# Shaping a nanobody against a bacterial AraC/XylS-type helix-turn-helix protein

Target, a bacterial protein with an AraC/XylS-type helix-turn-helix domain: MNPVQKALWFVEGHLQNDLSLESIAAACHVSPYHLTRAFAATMGLSLMRYVRARRLSEAAQRLAAGADDILTIALDYQYGSHEAFTRAFRERFERTPEQVRAQGYLAELSLKD

Starting binder, a 117-residue nanobody: QVQLQESGGGLVQPGGSLRLSCAASGSIASANMVGWYRQAPGKQREPVAISFLIVGEMYAEPVKGRFTISRDNAQNKVYLQMNSLKPEDTAVYYCWLPGLDLYTQSWGQGTQVTVSS

Predicted starting complex, target first:
Amino acid sequence: MNPVQKALWFVEGHLQNDLSLESIAAACHVSPYHLTRAFAATMGLSLMRYVRARRLSEAAQRLAAGADDILTIALDYQYGSHEAFTRAFRERFERTPEQVRAQGYLAELSLKD
Amino acid sequence: QVQLQESGGGLVQPGGSLRLSCAASGSIASANMVGWYRQAPGKQREPVAISFLIVGEMYAEPVKGRFTISRDNAQNKVYLQMNSLKPEDTAVYYCWLPGLDLYTQSWGQGTQVTVSS
Repeated sequence: MNPVQKALWFVEGHLQNDLSLESIAAACHVSPYHLTRAFAATMGLSLMRYVRARRLSEAAQRLAAGADDILTIALDYQYGSHEAFTRAFRERFERTPEQVRAQGYLAELSLKD
Repeated sequence: QVQLQESGGGLVQPGGSLRLSCAASGSIASANMVGWYRQAPGKQREPVAISFLIVGEMYAEPVKGRFTISRDNAQNKVYLQMNSLKPEDTAVYYCWLPGLDLYTQSWGQGTQVTVSS
């Protein structure tokens, strides 16, 4: 079985769990070194960048749907604090978690040129 | 922004079959990923089947051999054929299409599947 397929599936089912290169590699029965190389060669981006992107996307969806507690979302996706989550979120979406929640949808979450 | 609309859910007896359909408002031909998730009452939404453009299709263990994801790029539709349905398959099923940058994504509103005698 392709280790990149295993890693993608494992990540998609465990976004709210502790995910590290080591834990993903162990779940895929390959070394961290092999997984890192195979994932980047196949997907064109690093495994942990994929994880971060997917977590932020899921967090944005929950916020747009009206989630109450931003700290709970941050902890669910393994950020150590509200501040760390807000920084990562804002860097990517150019909006704060509070702004996305208030807007109530993801339209116009543009990274404009 | 692509909008997604699911259909084909309903009430079915154990052992029965359903085919879910997801209509996309735009092209899905170049989408790297498209998939189906489900959410049972009181549980978190979980992946059921994902079609990866480059690496093929993946399925959750409980549905392997029973469910088949497919695309119709000409009609911009994604399907989930569900055979040999079991009560534990009862959930709202959502169609999913992530954007090219992985940070934007589209979800349908969901279609209820209930498997009960």

The binder starts out across two helical patches of the target. CDR2 and the nearby framework cover target Q5, L8, W9 and E12, while CDR3 lies against target Y50, A53, R54, S57 and E58 and reaches R92. Numbering is sequential along each chain and follows no antibody scheme.

None of these binders has been made or assayed, so every structure and binding effect is a computed prediction. Each round mutates the best design so far and is judged against it.

## CDR2 and the base of CDR3

Round 1. Binder G56, in CDR2, only grazes target Q5. Does G56R raise, lower or preserve binding?

Prediction: It lowers it. The variant cannot be placed reliably on the target, so no contacts explain the loss. The loop may need glycine's flexibility or small size. The starting design stays.

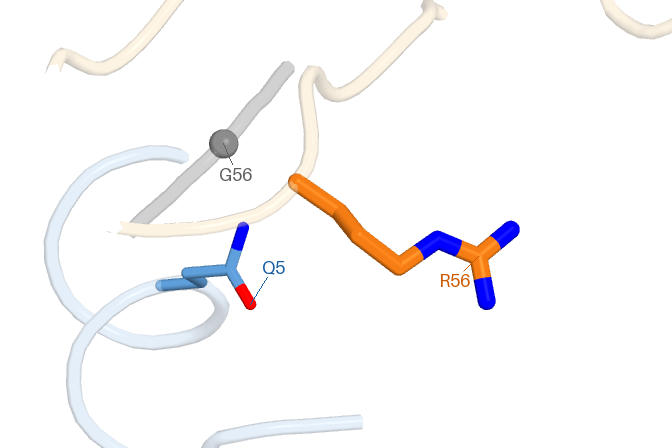
G56R near target Q5, with the old residue in gray, the new side chain in orange and the target's residues in blue. The close-ups each come from a single predicted structure, whose polar contacts are dashed; a bond that most other predictions lack is treated as absent in the text.

Round 2. Binder I50, in CDR2, rests on target W9 and E12, while binder Q105, in CDR3, hydrogen-bonds to target R54, S57 and E58. Is it true that I50K+Q105Y binds more poorly than the best design so far?

Prediction: Yes, it does, and the pair is dropped. No dependable binding pose emerges. A charge against tryptophan, or a bulky ring in place of a hydrogen-bonding amide, could be responsible, but the two effects cannot be separated.

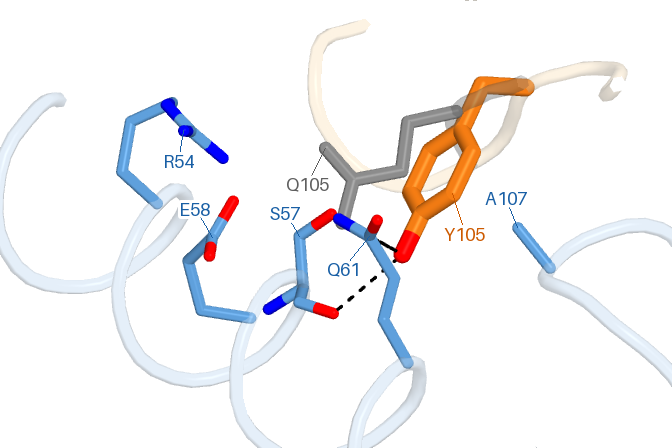
Q105Y with target R54, S57, E58 and Q61.

## Along CDR3

Round 3. Binder P98 has no consistent contact with the target. Would the P98L variant bind less well than the best design so far?

Prediction: No, it would bind better, and P98L is carried forward. Leucine settles against target R54, probably using the nonpolar stretch of the arginine side chain. The gain comes even though binder W96 loses its contact with that arginine and binder Y37 loses its hydrogen bond to target E12.

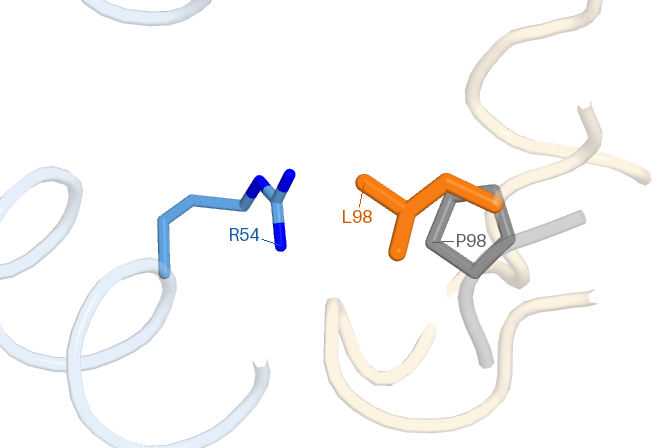
P98L with target R54.

Round 4. Binder L102 now lies against target L45, Y50 and A53. Does L102I weaken binding?

Prediction: No, binding looks unaffected. Isoleucine keeps the contacts with target Y50 and A53 but not L45, suggesting that this nonpolar patch accepts either branching pattern. Leucine stays.

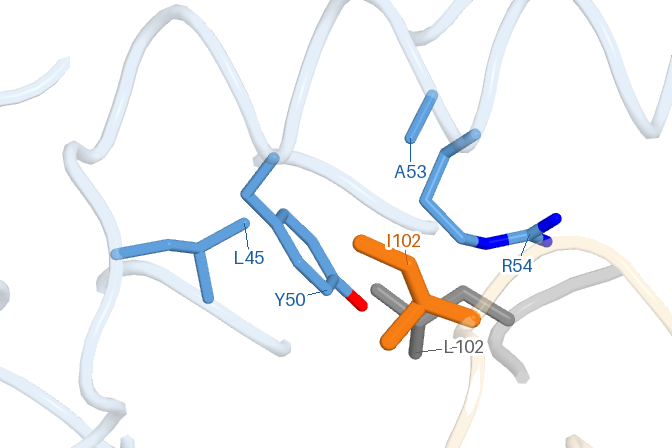
L102I with target L45, Y50, A53 and R54.

Round 5. Binder T104 just brushes target S110. Does T104D raise, lower or preserve binding?

Prediction: It preserves it. Aspartate finds no lasting partner on the target, so its charge probably remains in water at little cost or benefit. The mutation is not kept.

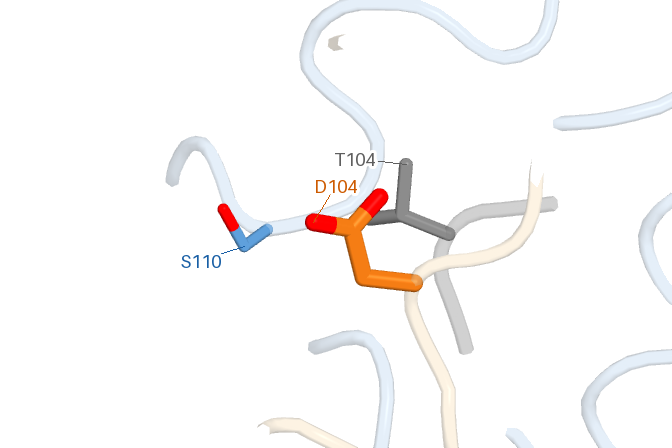
T104D with target S110.

Round 6. T104S alters the same binder threonine, at the edge of target S110. Is it true that this variant binds more poorly?

Prediction: No, binding is comparable. Serine only skims target L109, S110 and L111. As with aspartate, the side chain here seems to matter little in this pose. Threonine stays.

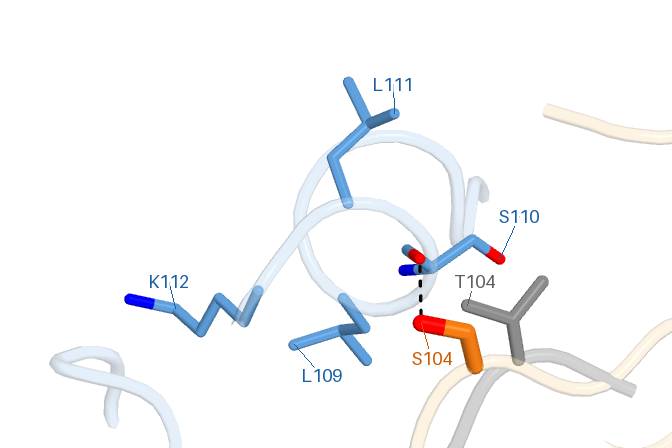
T104S with target L109, S110, L111 and K112.

## CDR1 and the aromatic side chains of CDR2 and CDR3

Round 7. Neither binder N32, in CDR1, nor binder L100, in CDR3, touches the target consistently. Would N32L+L100R bind less well than the best design so far?

Prediction: No, it would bind better, and both mutations are carried forward. Binder L32 meets target M43, while binder R100 has no regular partner. The hydrophobic pairing of leucine and methionine is a plausible source of the gain, but neither mutation is tried alone, so the credit belongs to the pair.

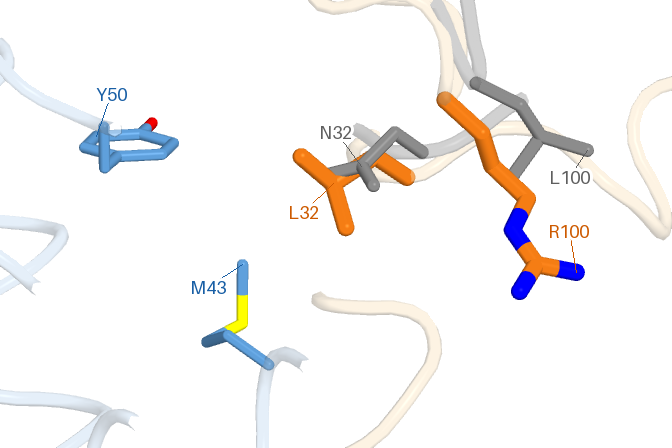
N32L+L100R with target M43 and Y50.

Round 8. In CDR3, binder L102 contacts target Y50 and A53, and its backbone hydrogen-bonds to target R54 and S57. Binder Y103 sits among target A53, S57, R92, F93 and L111, with hydrogen bonds to R92 and, through its backbone, S57. Does L102F+Y103R weaken binding?

Prediction: Yes, by a large margin, and the pair is dropped. The binder shifts, bringing its F102 against target M43, L45 and Y50. Binder R103 forms a salt bridge with target D113 but also lies close to the positive charge of target R92. Repulsion and lost aromatic packing may outweigh the salt bridge, though the larger residue at binder position 102 could also contribute.

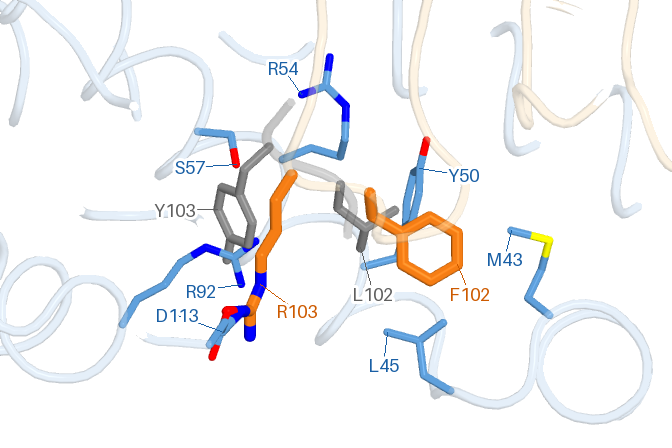
L102F+Y103R with target M43, L45, Y50, R92 and D113.

Round 9. Binder F52, in CDR2, leans on target L8. Does F52S raise, lower or preserve binding?

Prediction: It raises it, and F52S is carried forward. Serine itself makes no persistent contact. However, binder V55 now reaches target L8 and binder P47 meets target G13, while binder Y103 stops packing against target S57. Removing the bulky ring may let its neighbors settle more closely on the target's first helix.

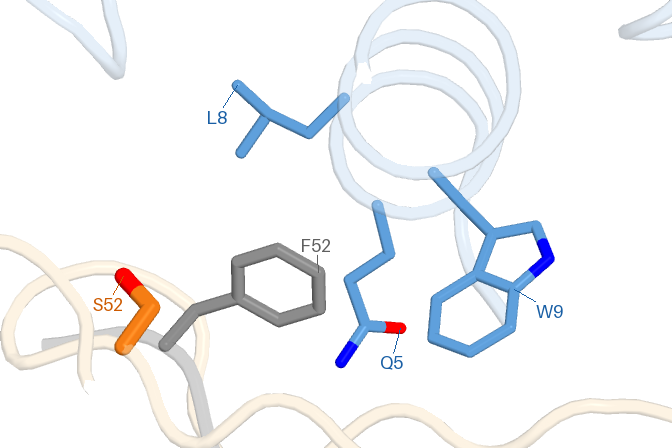
F52S with target Q5, L8 and W9.

Round 10. Binder Y103 now nestles against target A53, L56, R92 and F93, and its backbone hydrogen-bonds to target S57. Does Y103F weaken binding?

Prediction: No, binding looks about the same. Phenylalanine contacts target S57, F93, L106, L109 and L111, with a backbone hydrogen bond to Q61. The backbone of binder D101 and L102 gains hydrogen bonds, while binder Q105 loses its bond to target S57. The hydroxyl appears dispensable as long as a large hydrophobic ring remains. Tyrosine stays.

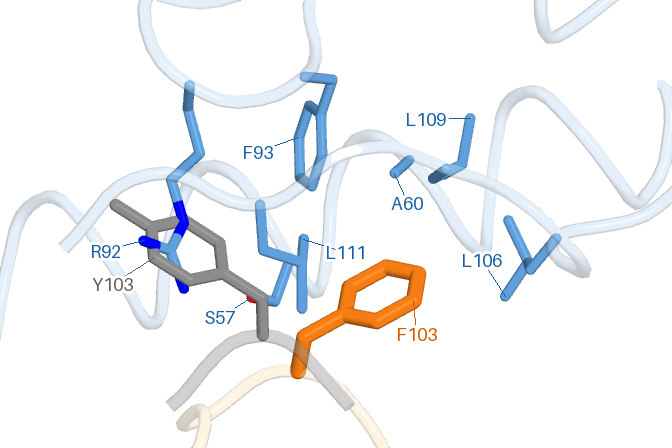
Y103F with target S57, F93, L106, L109 and L111.

## Around target R92 and the C-terminal loop

Round 11. Binder S30, in CDR1, hydrogen-bonds to the backbone of target L111. Would S30R bind less well than the best design so far?

Prediction: No, about as well. Arginine loses that bond and holds no other contact, while binder D101 comes up against target D113. The bond to this target loop may be worth little, or its loss may be offset. Serine stays.

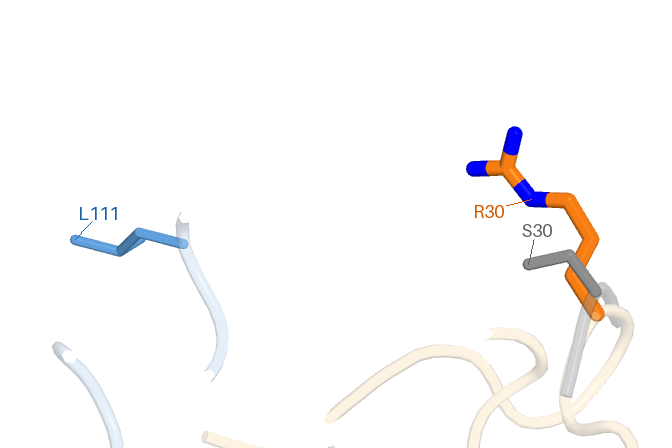
S30R with target L111.

Round 12. Binder D101, in CDR3, forms a salt bridge with target R92. Does D101Q weaken binding?

Prediction: No, it strengthens it, and D101Q is carried forward. Glutamine only brushes target R92 and L111, but the binder repositions. Binder L102 gains backbone hydrogen bonds to target S57 and R92 and trades its contact with target Y50 for one with L111. Binder P47 and I54 lose touch with target G13 and M43, respectively. Giving up the salt bridge may free CDR3 to find a better overall fit.

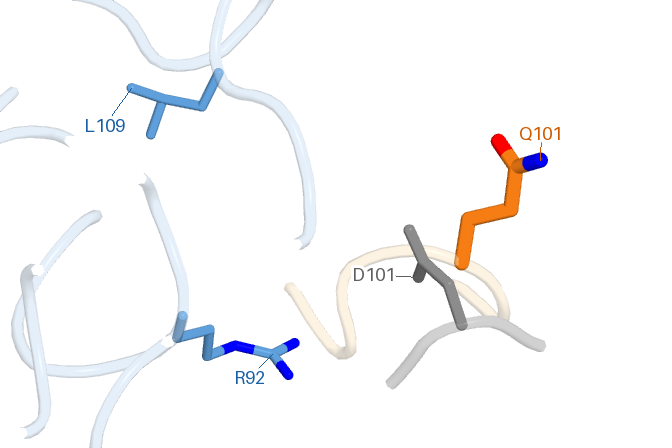
D101Q with target R92 and L109.

Round 13. In the shifted pose, binder Y103 lies against target L45, Y50, A53 and R54, and its backbone hydrogen-bonds to that arginine. Does Y103H raise, lower or preserve binding?

Prediction: It lowers it sharply, so tyrosine stays. Histidine leaves the patch and merely grazes target S57, L109 and L111. Binder L102 returns from target L111 to Y50, and binder P47 and I54 regain their earlier contacts, but binder T104 and Q105 both let go of target Q61. Since phenylalanine is tolerated in the earlier pose, histidine is probably too small and polar to anchor the loop.

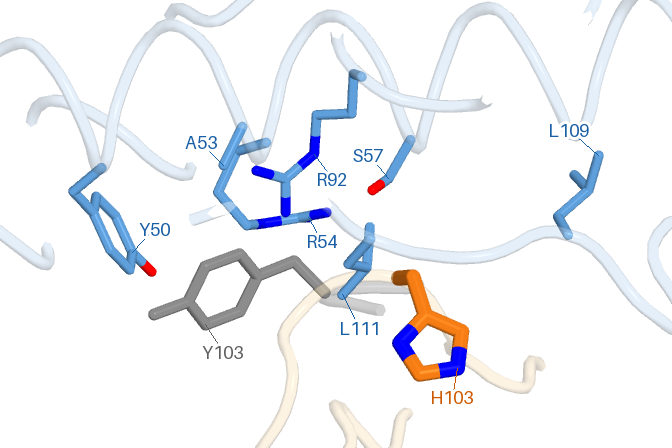
Y103H with target Y50, A53, R54, S57, L109 and L111.

## CDR2 beside the target's first helix and T42

Round 14. Binder E57 makes only glancing contact with target Q5. Is it true that E57N binds more poorly than the best design so far?

Prediction: No, binding is comparable. Asparagine touches target Q5 just as lightly, suggesting that charge matters little at this edge. Glutamate stays.

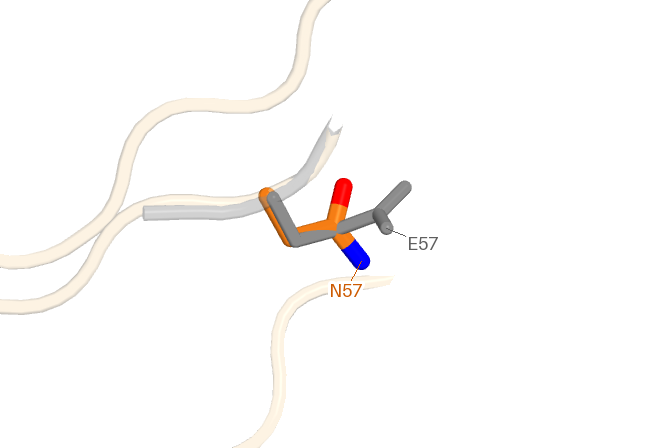
E57N, with no target residue near enough to be drawn.

Round 15. Binder I50 rests on target W9, and binder I54 on target T42. Would I50D+I54Y bind less well than the best design so far?

Prediction: Yes, far less well, and the pair is dropped. Aspartate scarcely reaches target Q5 and W9, tyrosine only skims target T42, and binder M33 loses its contact with target E12. Both variants that put a charge at binder position 50 fare worse, which suggests that target W9 prefers a nonpolar partner. Each carries a second mutation, however, so the cause remains uncertain.

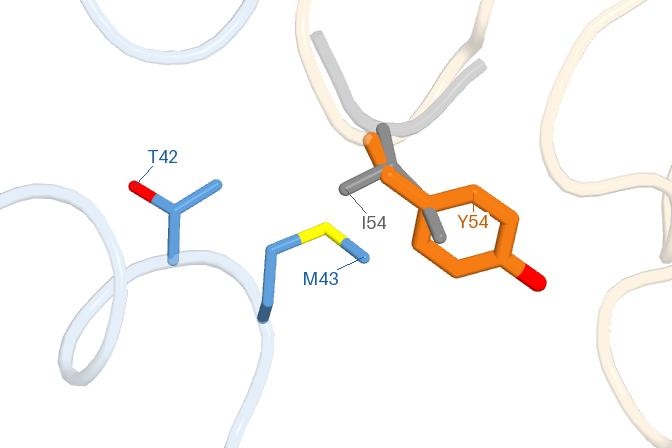
I54Y with target T42 and M43.

Round 16. I54V alters only the binder isoleucine that lies against target T42. Does it weaken binding?

Prediction: No, binding looks unaffected. Valine keeps the contact with target T42, so a slightly smaller branched side chain seems sufficient. Isoleucine stays.

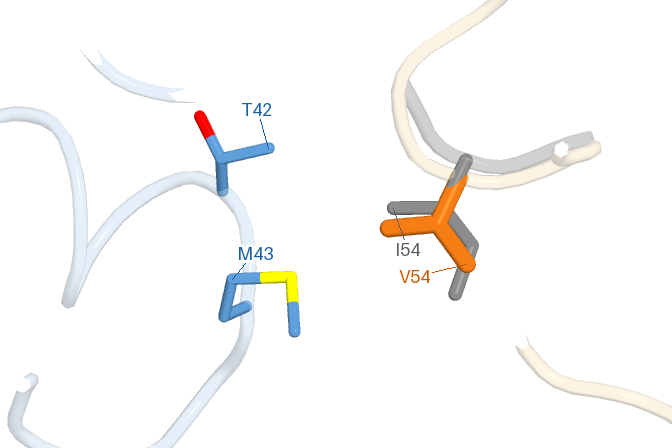
I54V with target T42 and M43.

## The whole interface

The best design overall carries N32L+F52S+P98L+L100R+D101Q. It is predicted to bind far better than the starting nanobody, and its interface is modelled with confidence.

Final sequence: QVQLQESGGGLVQPGGSLRLSCAASGSIASALMVGWYRQAPGKQREPVAISSLIVGEMYAEPVKGRFTISRDNAQNKVYLQMNSLKPEDTAVYYCWLLGRQLYTQSWGQGTQVTVSS

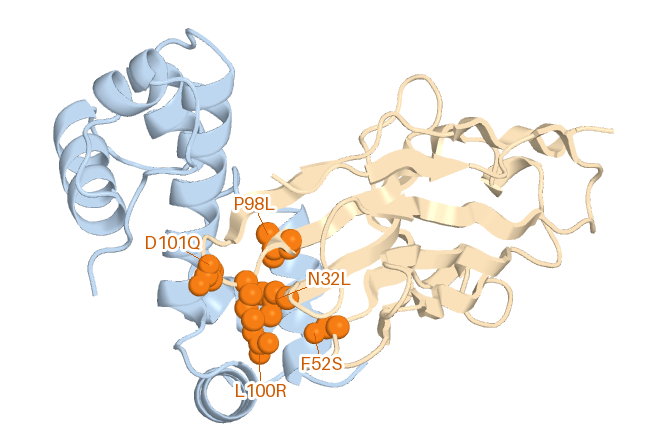
The final complex, with the target in pale blue, the binder in pale orange and the side chains that differ from the start as orange spheres.

The predictions favor a CDR3 anchored by a large hydrophobic aromatic ring at binder position 103, against target L45, Y50, A53 and R54. Leucine at binder position 98 adds packing on target R54. Binder position 102 suits a branched nonpolar residue, its backbone bonded to target S57 and R92, and binder Q105 supplies hydrogen bonds to target E58 and Q61.

Elsewhere, the favored contacts are mostly nonpolar. Binder P47, I50, M58 and A60 surround target W9, and binder M33 and V55 cover target L8. Isoleucine or valine at binder position 54 meets target T42, and binder L32, introduced together with R100, covers target M43 and Y50.

The predictions also favor giving up some contacts, preferring a small serine to phenylalanine at binder position 52 and a neutral glutamine to aspartate at 101. The mutations tried at binder positions 30, 57 and 104 make little difference. The computed outcomes argue against arginine at binder position 56 and histidine at 103 and, less certainly because the mutations come in pairs, against a charge at 50 or 103 and aromatic rings at 54, 102 or 105.